The target is a DUF2158 domain-containing protein from Asticcacaulis: MGFMIGDTVQLKSGGPSMTVNNVDLDDYVYCDWFDEHGDRHSDKFKGDLLQGAAPAQTAAEEPVPVATPSL

The starting binder is an antibody Fv: VH: EVKLEESGGGLVQPGGSMKLSCVASRFDFRRTTFNWVRQSPEKGLEWVAQIYGGTQPTATHYAESVKGRFTISRDDSKSSVYLQMNNLRAEDTGIYYCTGNEFMNWGQGTLVTVSA VL: DIVMTQAAPSVPVTPGESVSISCRSSKSLVDNAGFTWLYWFLQRPGQSPQLLIYRASNRHSGVPDRFSGSGSGTAFTLRISRVEAEDVGVYYCMQSQKLPFTFGAGTKLELK

Backbone model:
Amino acid sequence: MGFMIGDTVQLKSGGPSMTVNNVDLDDYVYCDWFDEHGDRHSDKFKGDLLQGAAPAQTAAEEPVPVATPSL
Amino acid sequence: EVKLEESGGGLVQPGGSMKLSCVASRFDFRRTTFNWVRQSPEKGLEWVAQIYGGTQPTATHYAESVKGRFTISRDDSKSSVYLQMNNLRAEDTGIYYCTGNEFMNWGQGTLVTVSA
Amino acid sequence: DIVMTQAAPSVPVTPGESVSISCRSSKSLVDNAGFTWLYWFLQRPGQSPQLLIYRASNRHSGVPDRFSGSGSGTAFTLRISRVEAEDVGVYYCMQSQKLPFTFGAGTKLELK
């Protein structure tokens, strides 16, 4: 489960496309997405619940530079 | 350093079509979400469209004023984002910016003028 | 759509002074997890916008510490201490809490 900041993911059970905005050491993946009304939501999920984005790339730079997460 | 460069703007008649390109360098392009934002004297800065990163067909979002007329797309093999604009109107006139990485990086803009 | 209001179209300032630029939103910009999706940009004459502040209070890398953002909910402030000549330009707030993303009309910072 190699999710990285900036990846586009989805719950394996279905649902909206989400952007990964952080990954912690306990394999929690922090995501944000837009609901059917266009409102942004944030939550975290165990990586095993997610599918989507290709395996981690060897690129030098981060695609989505979010601030240090404050949860 | 990361870089975005727009091209494809110019003069076009109402009802016409135009395709803008945005070439990205030194991005992790496949993971990056991009937006188009336009600027005009009358309306200021106006968000136009978004395309998510990822290797699957990805979600897109559009401003209501362009829905059905504009199509955002990407070609990961060319590190490029596109905006196909059809049925152009005078109110679509402005400088079009490509922006990525949560609005951290902006290109220089390309001017689109829709005039009879 | 969320309306972003910058009530002051321009703010005159003497170099070395501090200034505050205000922005209000018609709805809360705080999501269900407590993140506030408010950005500040500077557009210098003849240039594209550049990011200064993201998520209300976080300075983008390379932005001088004399720029700071504060506020929550619907009312936001960008403070610039010890204003320099190169700070001249138009300051925009933007929200990404709700599609479509929307910008304020801008506040022009001018030297007296």
């Amino acid at each position: 489960m190699g999710f990285m900041i900036g990846d586009t993911v989805q719950l394996k059970s279905g649902g909206p496309s989400m952007t990964v905005n952080n990954v912690d050491l306990d394999d929690y993946v922090y995501c944000d997405w837009f609901d059917e009304h266009g409102d942004r939501h944030s939550d975290k999920f165990k990586g095993d619940l997610l599918q989507g984005a290709a395996p981690a790339q060897t690129a030098a730079e981060e695609p989505v530079p979010v601030a240090t997460p404050s949860l | 350093e990361v870089k975005l460069e727009e091209s494809g703007g110019g003069l076009v008649q109402p009802g016409g079509s135009m395709k803008l390109s945005c070439v990205a360098s030194r991005f992790d392009f496949r993971r990056t979400t991009f937006n188009w934002v336009r600027q005009s004297p009358e309306k200021g800065l106006e968000w136009v469209a978004q395309i998510y990163g990822g290797t699957q067909p990805t979600a897109t979002h559009y401003a209501e004023s362009v829905k059905g007329r504009f199509t955002i797309s990407r070609d990961d093999s060319k590190s490029s984002v596109y905006l196909q604009m059809n049925n152009l109107r005078a109110e679509d006139t402005g400088i079009y910016y490509c922006t990525g990485n949560e609005f951290m990086n902006w290109g220089q803009g390309t001017l689109v003028t829709v005039s009879a | 759509d969320i309306v972003m209001t910058q009530a002051a179209p321009s703010v005159p300032v003497t170099p070395g002074e501090s200034v505050s630029i205000s922005c209000r939103s018609s709805k809360s910009l705080v999501d269900n997890a407590g993140f506030t999706w408010l950005y500040w940009f500077l557009q210098r004459p003849g240039q594209s916008p550049q990011l200064l502040i993201y998520r209300a209070s976080n300075r983008h890398s390379g932005v001088p510490d004399r720029f700071s953002g504060s506020g929550s909910g619907t009312a936001f402030t960008l403070r610039i201490s010890r204003v320099e000549a190169e700070d001249v330009g138009v300051y925009y707030c933007m929200q990404s809490q709700k599609l479509p993303f929307t910008f304020g009309a801008g506040t022009k910072l001018e030297l007296k």

The site is built from target strands and adjoining loops. The heavy chain meets target M4, D7, T8 and S17, while the light chain meets target F34 and the stretch from H37 to S42. Binder residues are marked heavy or light and numbered sequentially along each chain. Every structure and outcome here is predicted, not measured. Each step is compared with the parent sequence, the best design so far.

Q: Light W37 and S96 contact target R40, light L99 rests on target F34 and G38, and heavy G54 grazes target T8. Do heavy G54I and light W37I, S96D and L99M make the binder less effective?

A: Yes, far less effective, by prediction. No reliable pose emerges. An aspartate might seem to suit arginine, but reshaping two of its partners at once may disrupt the fit.

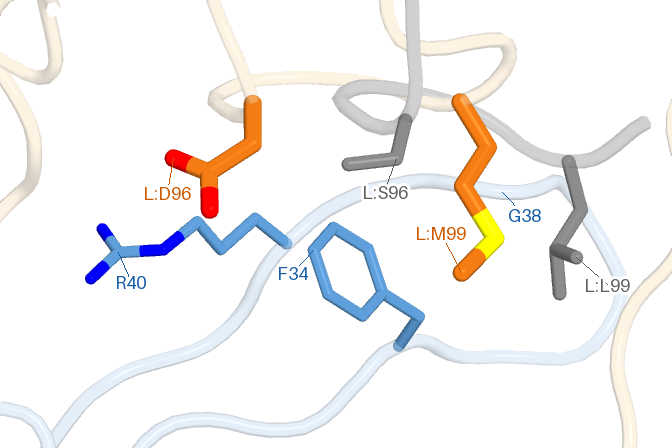
Light L99M and S96D near target F34, G38 and R40, with old side chains gray, new ones orange and the target blue. Here and below, any dashes link polar atoms that lie close in one sampled model; some don't hold up in repeat predictions, and the text doesn't count them.

Q: Light D31, Q97 and F101 touch target S42, R40 and F34 respectively, while heavy R30 has no steady partner. How would binding shift with heavy R30S and light D31L, Q97N and F101P?

A: It is predicted to weaken, with no trustworthy placement. Leucine cannot copy aspartate's side-chain hydrogen bond, and proline offers little to replace an aromatic ring.

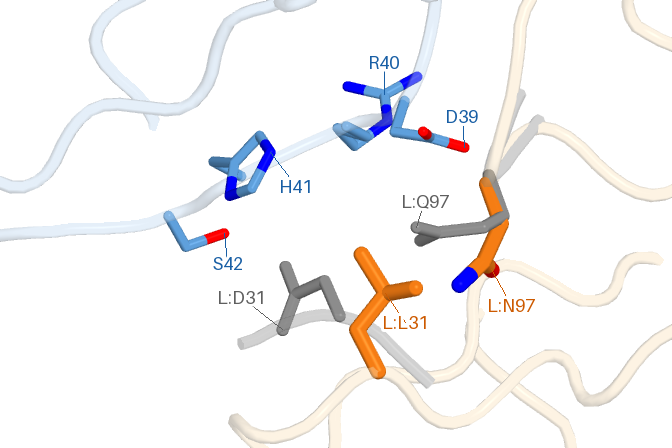
Light Q97N and D31L beside target D39, R40, H41 and S42.

Q: Heavy R31 forms a salt bridge with target D7, heavy Y52 lies against target T8 and S17, and heavy D28 makes no lasting contact. Do heavy D28M, R31S and Y52H strengthen the hold?

A: No, modelled binding gets weaker and the pose is uncertain. Serine lacks the charge for D7, and histidine offers a smaller ring, so either could contribute.

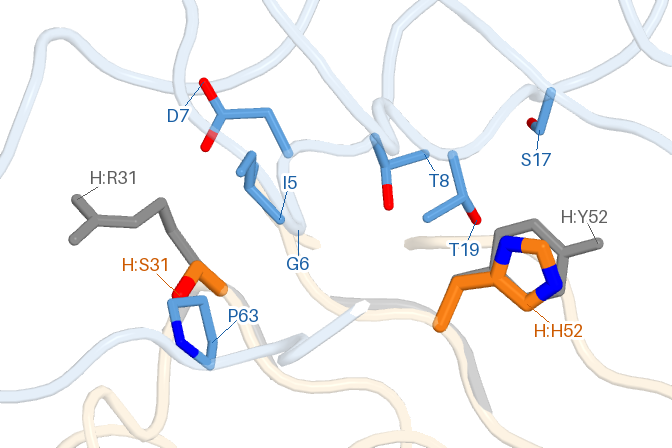
Heavy R31S and Y52H near target D7, T8 and S17.

Q: Heavy R31 also leans on target M4, light N32 contacts target H41 and S42, and light L99 covers target F34. What is the net effect of heavy R31L with light N32H and L99W?

A: A predicted net loss, without a dependable pose. Leucine cannot form the salt bridge, and tryptophan may be too bulky for its spot.

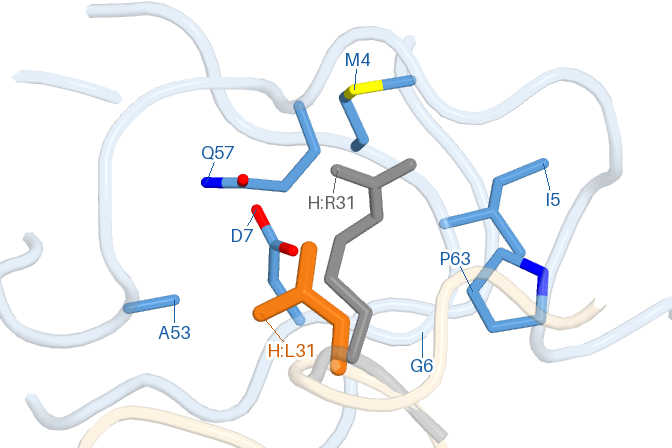
Heavy R31L near target M4, G6 and D7.

Q: Light D31 and N32 both hydrogen-bond to target S42, whereas heavy N101 and light R55 lack steady partners. With heavy N101R and light D31A, N32R and R55T, would binding suffer?

A: Yes, it is expected to suffer. Both S42 partners are altered, a plausible cause, though the pose is too uncertain to tell.

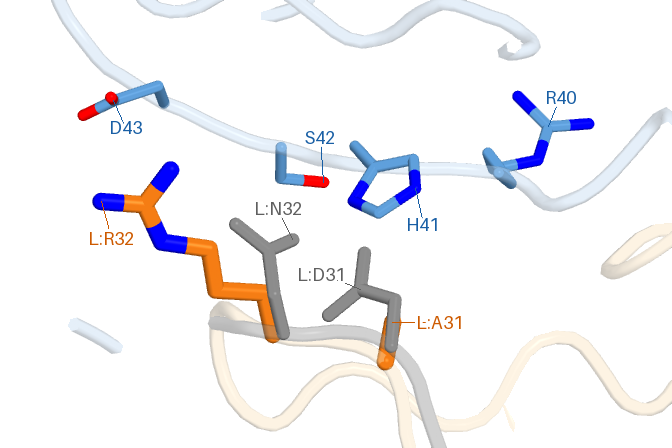
Light N32R and D31A beside target R40, H41 and S42.

Q: Heavy Y52 rests on target T8 and S17, light F35 on target S42, and light L99 on target F34 and G38. Do heavy Y52W and light F35E and L99F make the binder less effective?

A: No, it is predicted to be far more effective, and this becomes the parent sequence. The pose shifts. Heavy W52 adds target M18, light F99 keeps F34 and a backbone hydrogen bond to G38, and light E35 only grazes S42. Heavy E102 gains a salt bridge with target R40, and light D31 gains contact with target H41. The broader tryptophan ring plausibly helps, but the three changes share the credit.

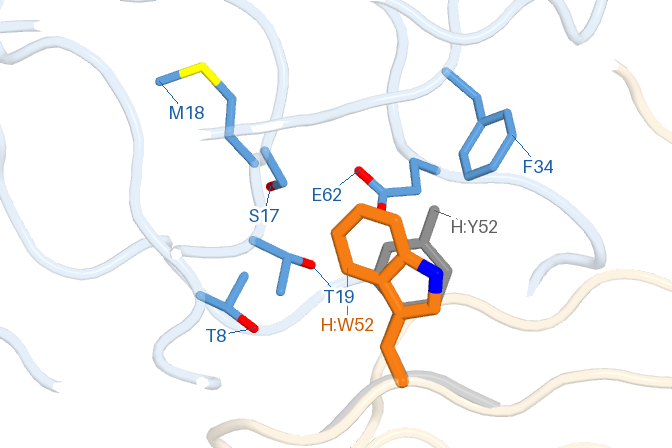
Heavy Y52W among target T8, S17, M18, T19 and F34.

Q: Heavy R31 pairs with target D7, heavy G53's backbone bonds to target T8, and light S96 and F101 touch target R40 and F34 respectively. How would binding shift with heavy R31Y and G53A and light S96R and F101G?

A: It would likely weaken sharply, and no credible pose is found. These changes remove a salt bridge and a ring, and a new arginine may repel R40.

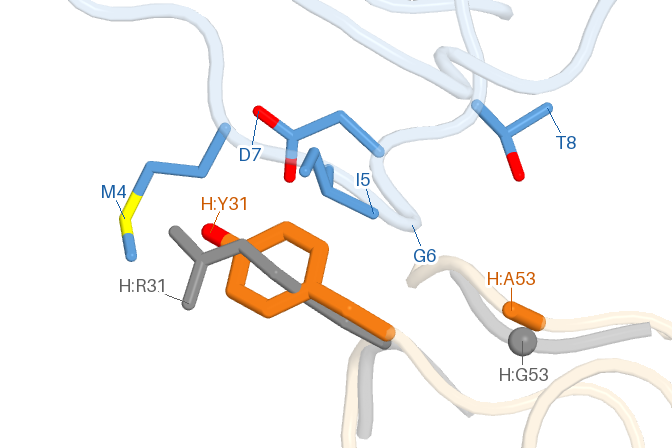
Heavy R31Y and G53A near target M4, D7 and T8.

Q: Heavy R31 and light S96 hold target D7 and R40 respectively, while heavy G54 brushes target T8 and light Y39 brushes R40. Do heavy R31F and G54R and light Y39L and S96Y strengthen the hold?

A: No, computed binding gets much weaker, with no settled placement. Phenylalanine cannot pair with D7, and large side chains may crowd the places held by glycine and serine.

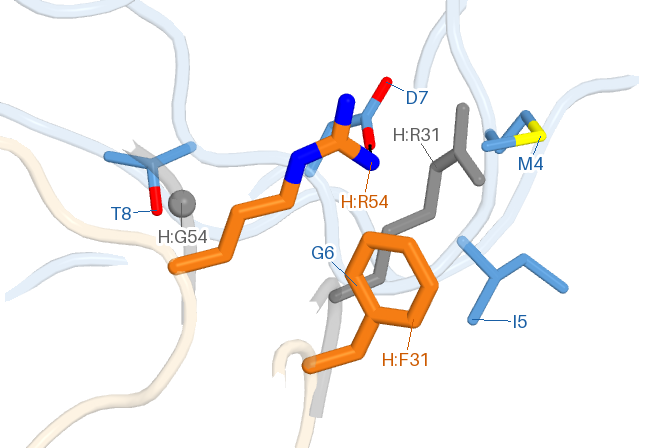
Heavy R31F and G54R near target G6, D7 and T8.

Q: Heavy T55 touches target P55, light A33 skims target S42, and heavy T33 and light L29 have no steady contacts. What is the net effect of heavy T33I and T55S with light L29V and A33G?

A: A predicted net gain, so all four enter the parent sequence. Heavy I33 now packs against target T19, and heavy W52 extends to target T19 and F34. The other three positions contact much what they did before. Added nonpolar packing is the likeliest explanation, though no change is tested alone.

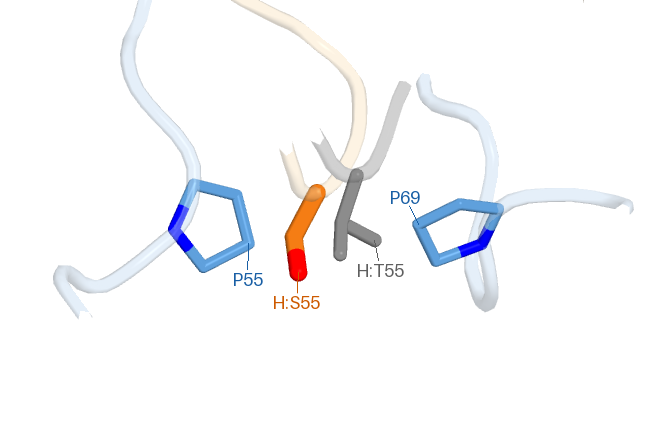
Heavy T55S with target P55 and P69.

Q: Heavy E102 and light S96 hold target R40, light D31 bonds to target S42, and light N32 grazes target H41. With heavy E102K and light D31Y, N32I and S96L, would binding suffer?

A: Yes, severely in the prediction, which yields no reliable pose. Lysine puts like charge opposite R40, and leucine removes the serine hydroxyl, both probably costly.

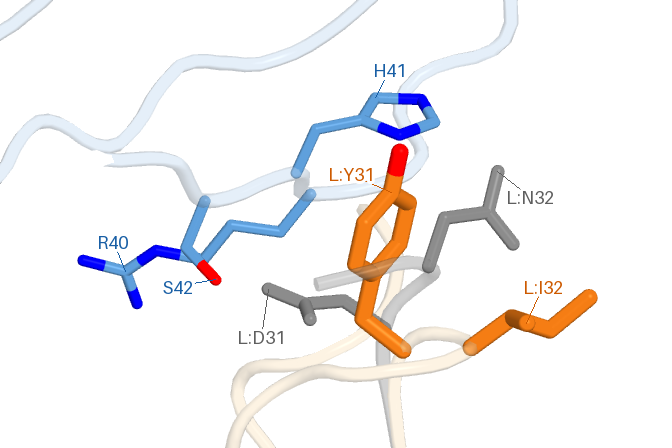
Light D31Y and N32I beside target R40, H41 and S42.

Q: Heavy I33 touches target T19, heavy W52 spans target T8, S17, M18, T19 and F34, light F101 meets F34, and heavy R30 has no steady partner. Do heavy R30G, I33S and W52Y with light F101P make the binder less effective?

A: Yes, far less effective, as modelled. In a shifted pose, heavy Y52 packs only on S17, and light P101 loses F34. Heavy S33 hydrogen-bonds to T8, which apparently cannot repay the lost packing.

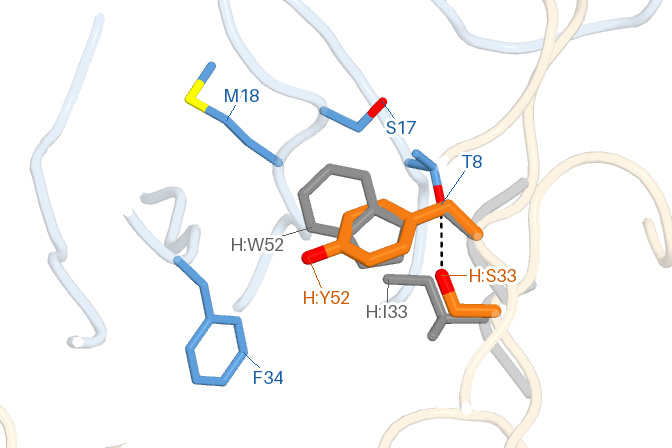
Heavy W52Y and I33S near target T8, S17, M18 and F34.

Q: Light S96 and Q97 hydrogen-bond to target R40, light F101 rests on target F34, and light E35 skims target S42. How would binding shift with light E35F, S96D, Q97A and F101P?

A: It is expected to weaken greatly, leaving no convincing pose. Three changes fall in one light-chain loop, and may distort the backbone that meets R40.

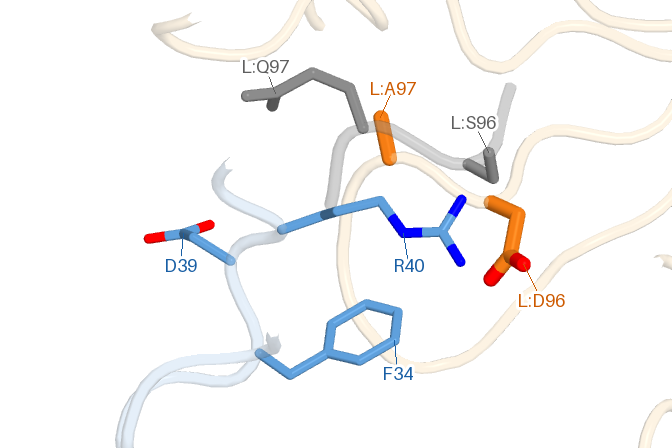
Light Q97A and S96D near target F34, D39 and R40.

Q: Heavy R31 pairs with target D7, heavy W52 and light F101 share target F34, and heavy Q56 brushes target P55. Do heavy R31Q, W52Y and Q56I with light F101W strengthen the hold?

A: No, predicted binding gets much weaker, and placement is unreliable. Glutamine lacks arginine's charge, and resizing both rings may spoil the fit around F34.

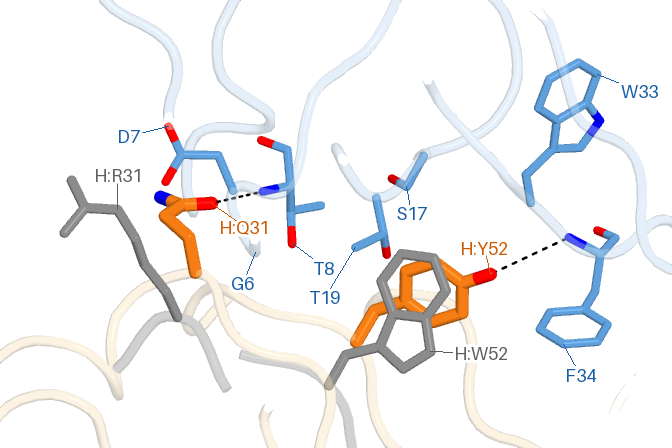
Heavy W52Y and R31Q near target D7, T8, T19 and F34.

Q: Heavy I33 and S55 touch target T19 and P55 respectively, heavy P57's backbone bonds to target A56, and light S96 bonds to target R40. What is the net effect of heavy I33V, S55Q and P57R with light S96V?

A: A large computed loss. The pose moves, heavy V33 and R57 have no steady contacts, and heavy Q55 merely grazes target E62. Light V96 keeps only the backbone bond to R40, and heavy E102's salt bridge disappears. Valine may be too short at heavy 33, and it lacks the hydroxyl at light 96.

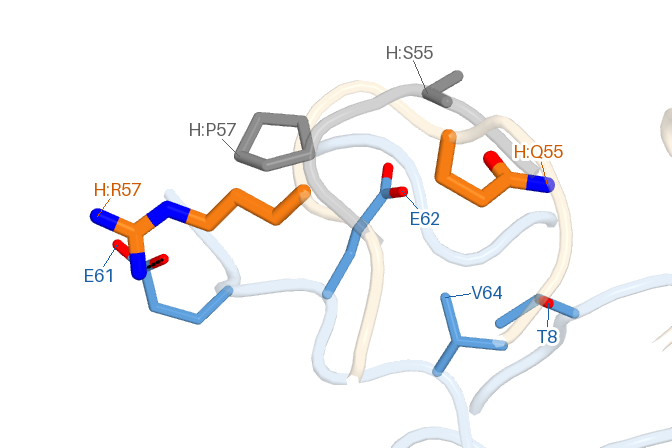
Heavy S55Q and P57R near target T8, E61, E62 and V64.

Q: Heavy I33 rests on target T19, light G33 and E35 skim target S42, and light F99 covers target F34 and G38. With heavy I33S and light G33A, E35F and F99L, would binding suffer?

A: Yes, it is predicted to suffer greatly. Light A33 and F35 regain S42 packing, and light L99 keeps the same partners, but the pose shifts and both heavy S33 and W52 lose T19. This suggests that extra packing on S42 cannot make up for contact lost elsewhere.

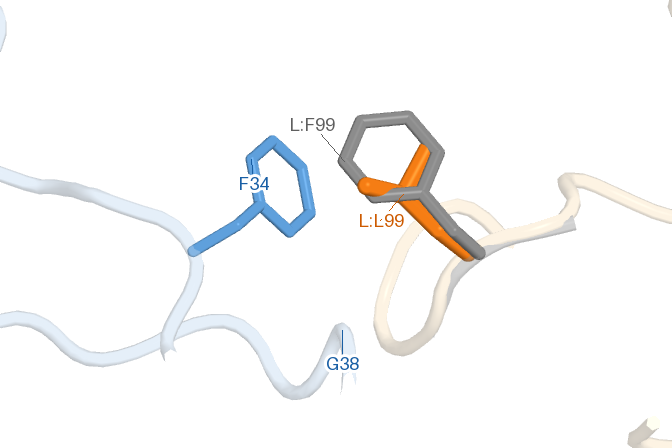
Light F99L beside target F34 and G38.

The best design comes from step nine and carries heavy T33I, Y52W and T55S and light L29V, A33G, F35E and L99F. Its predicted binding is far better than the start's, with moderate confidence in the interface.

Its sequence is: VH: EVKLEESGGGLVQPGGSMKLSCVASRFDFRRTIFNWVRQSPEKGLEWVAQIWGGSQPTATHYAESVKGRFTISRDDSKSSVYLQMNNLRAEDTGIYYCTGNEFMNWGQGTLVTVSA VL: DIVMTQAAPSVPVTPGESVSISCRSSKSVVDNGGETWLYWFLQRPGQSPQLLIYRASNRHSGVPDRFSGSGSGTAFTLRISRVEAEDVGVYYCMQSQKFPFTFGAGTKLELK

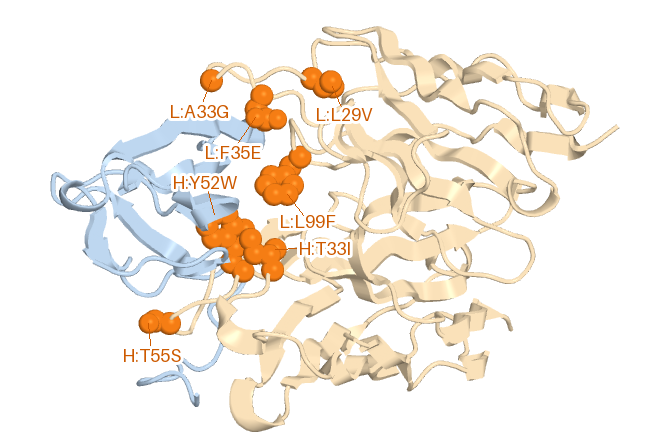
The final complex, with the target pale blue, the binder pale orange and side chains that differ from the start as orange spheres.

The predictions favor broad nonpolar packing: tryptophan at heavy 52 across target T8, S17 to T19 and F34, isoleucine at heavy 33 against T19, and phenylalanines at light 99 and 101 against F34. They also favor matched charges, with heavy R31 facing target D7, heavy E102 facing target R40, and light K98 facing target D39. Hydrogen bonds complete the interface, from heavy G53 to target T8, light S96 and Q97 to R40, and light D31 to target S42.

They argue against removing heavy R31's charge, shrinking heavy I33 or W52, placing positive charge near target R40, or replacing light D31, S96 or F101. Because the changes always came in groups, these single-position preferences remain inferences.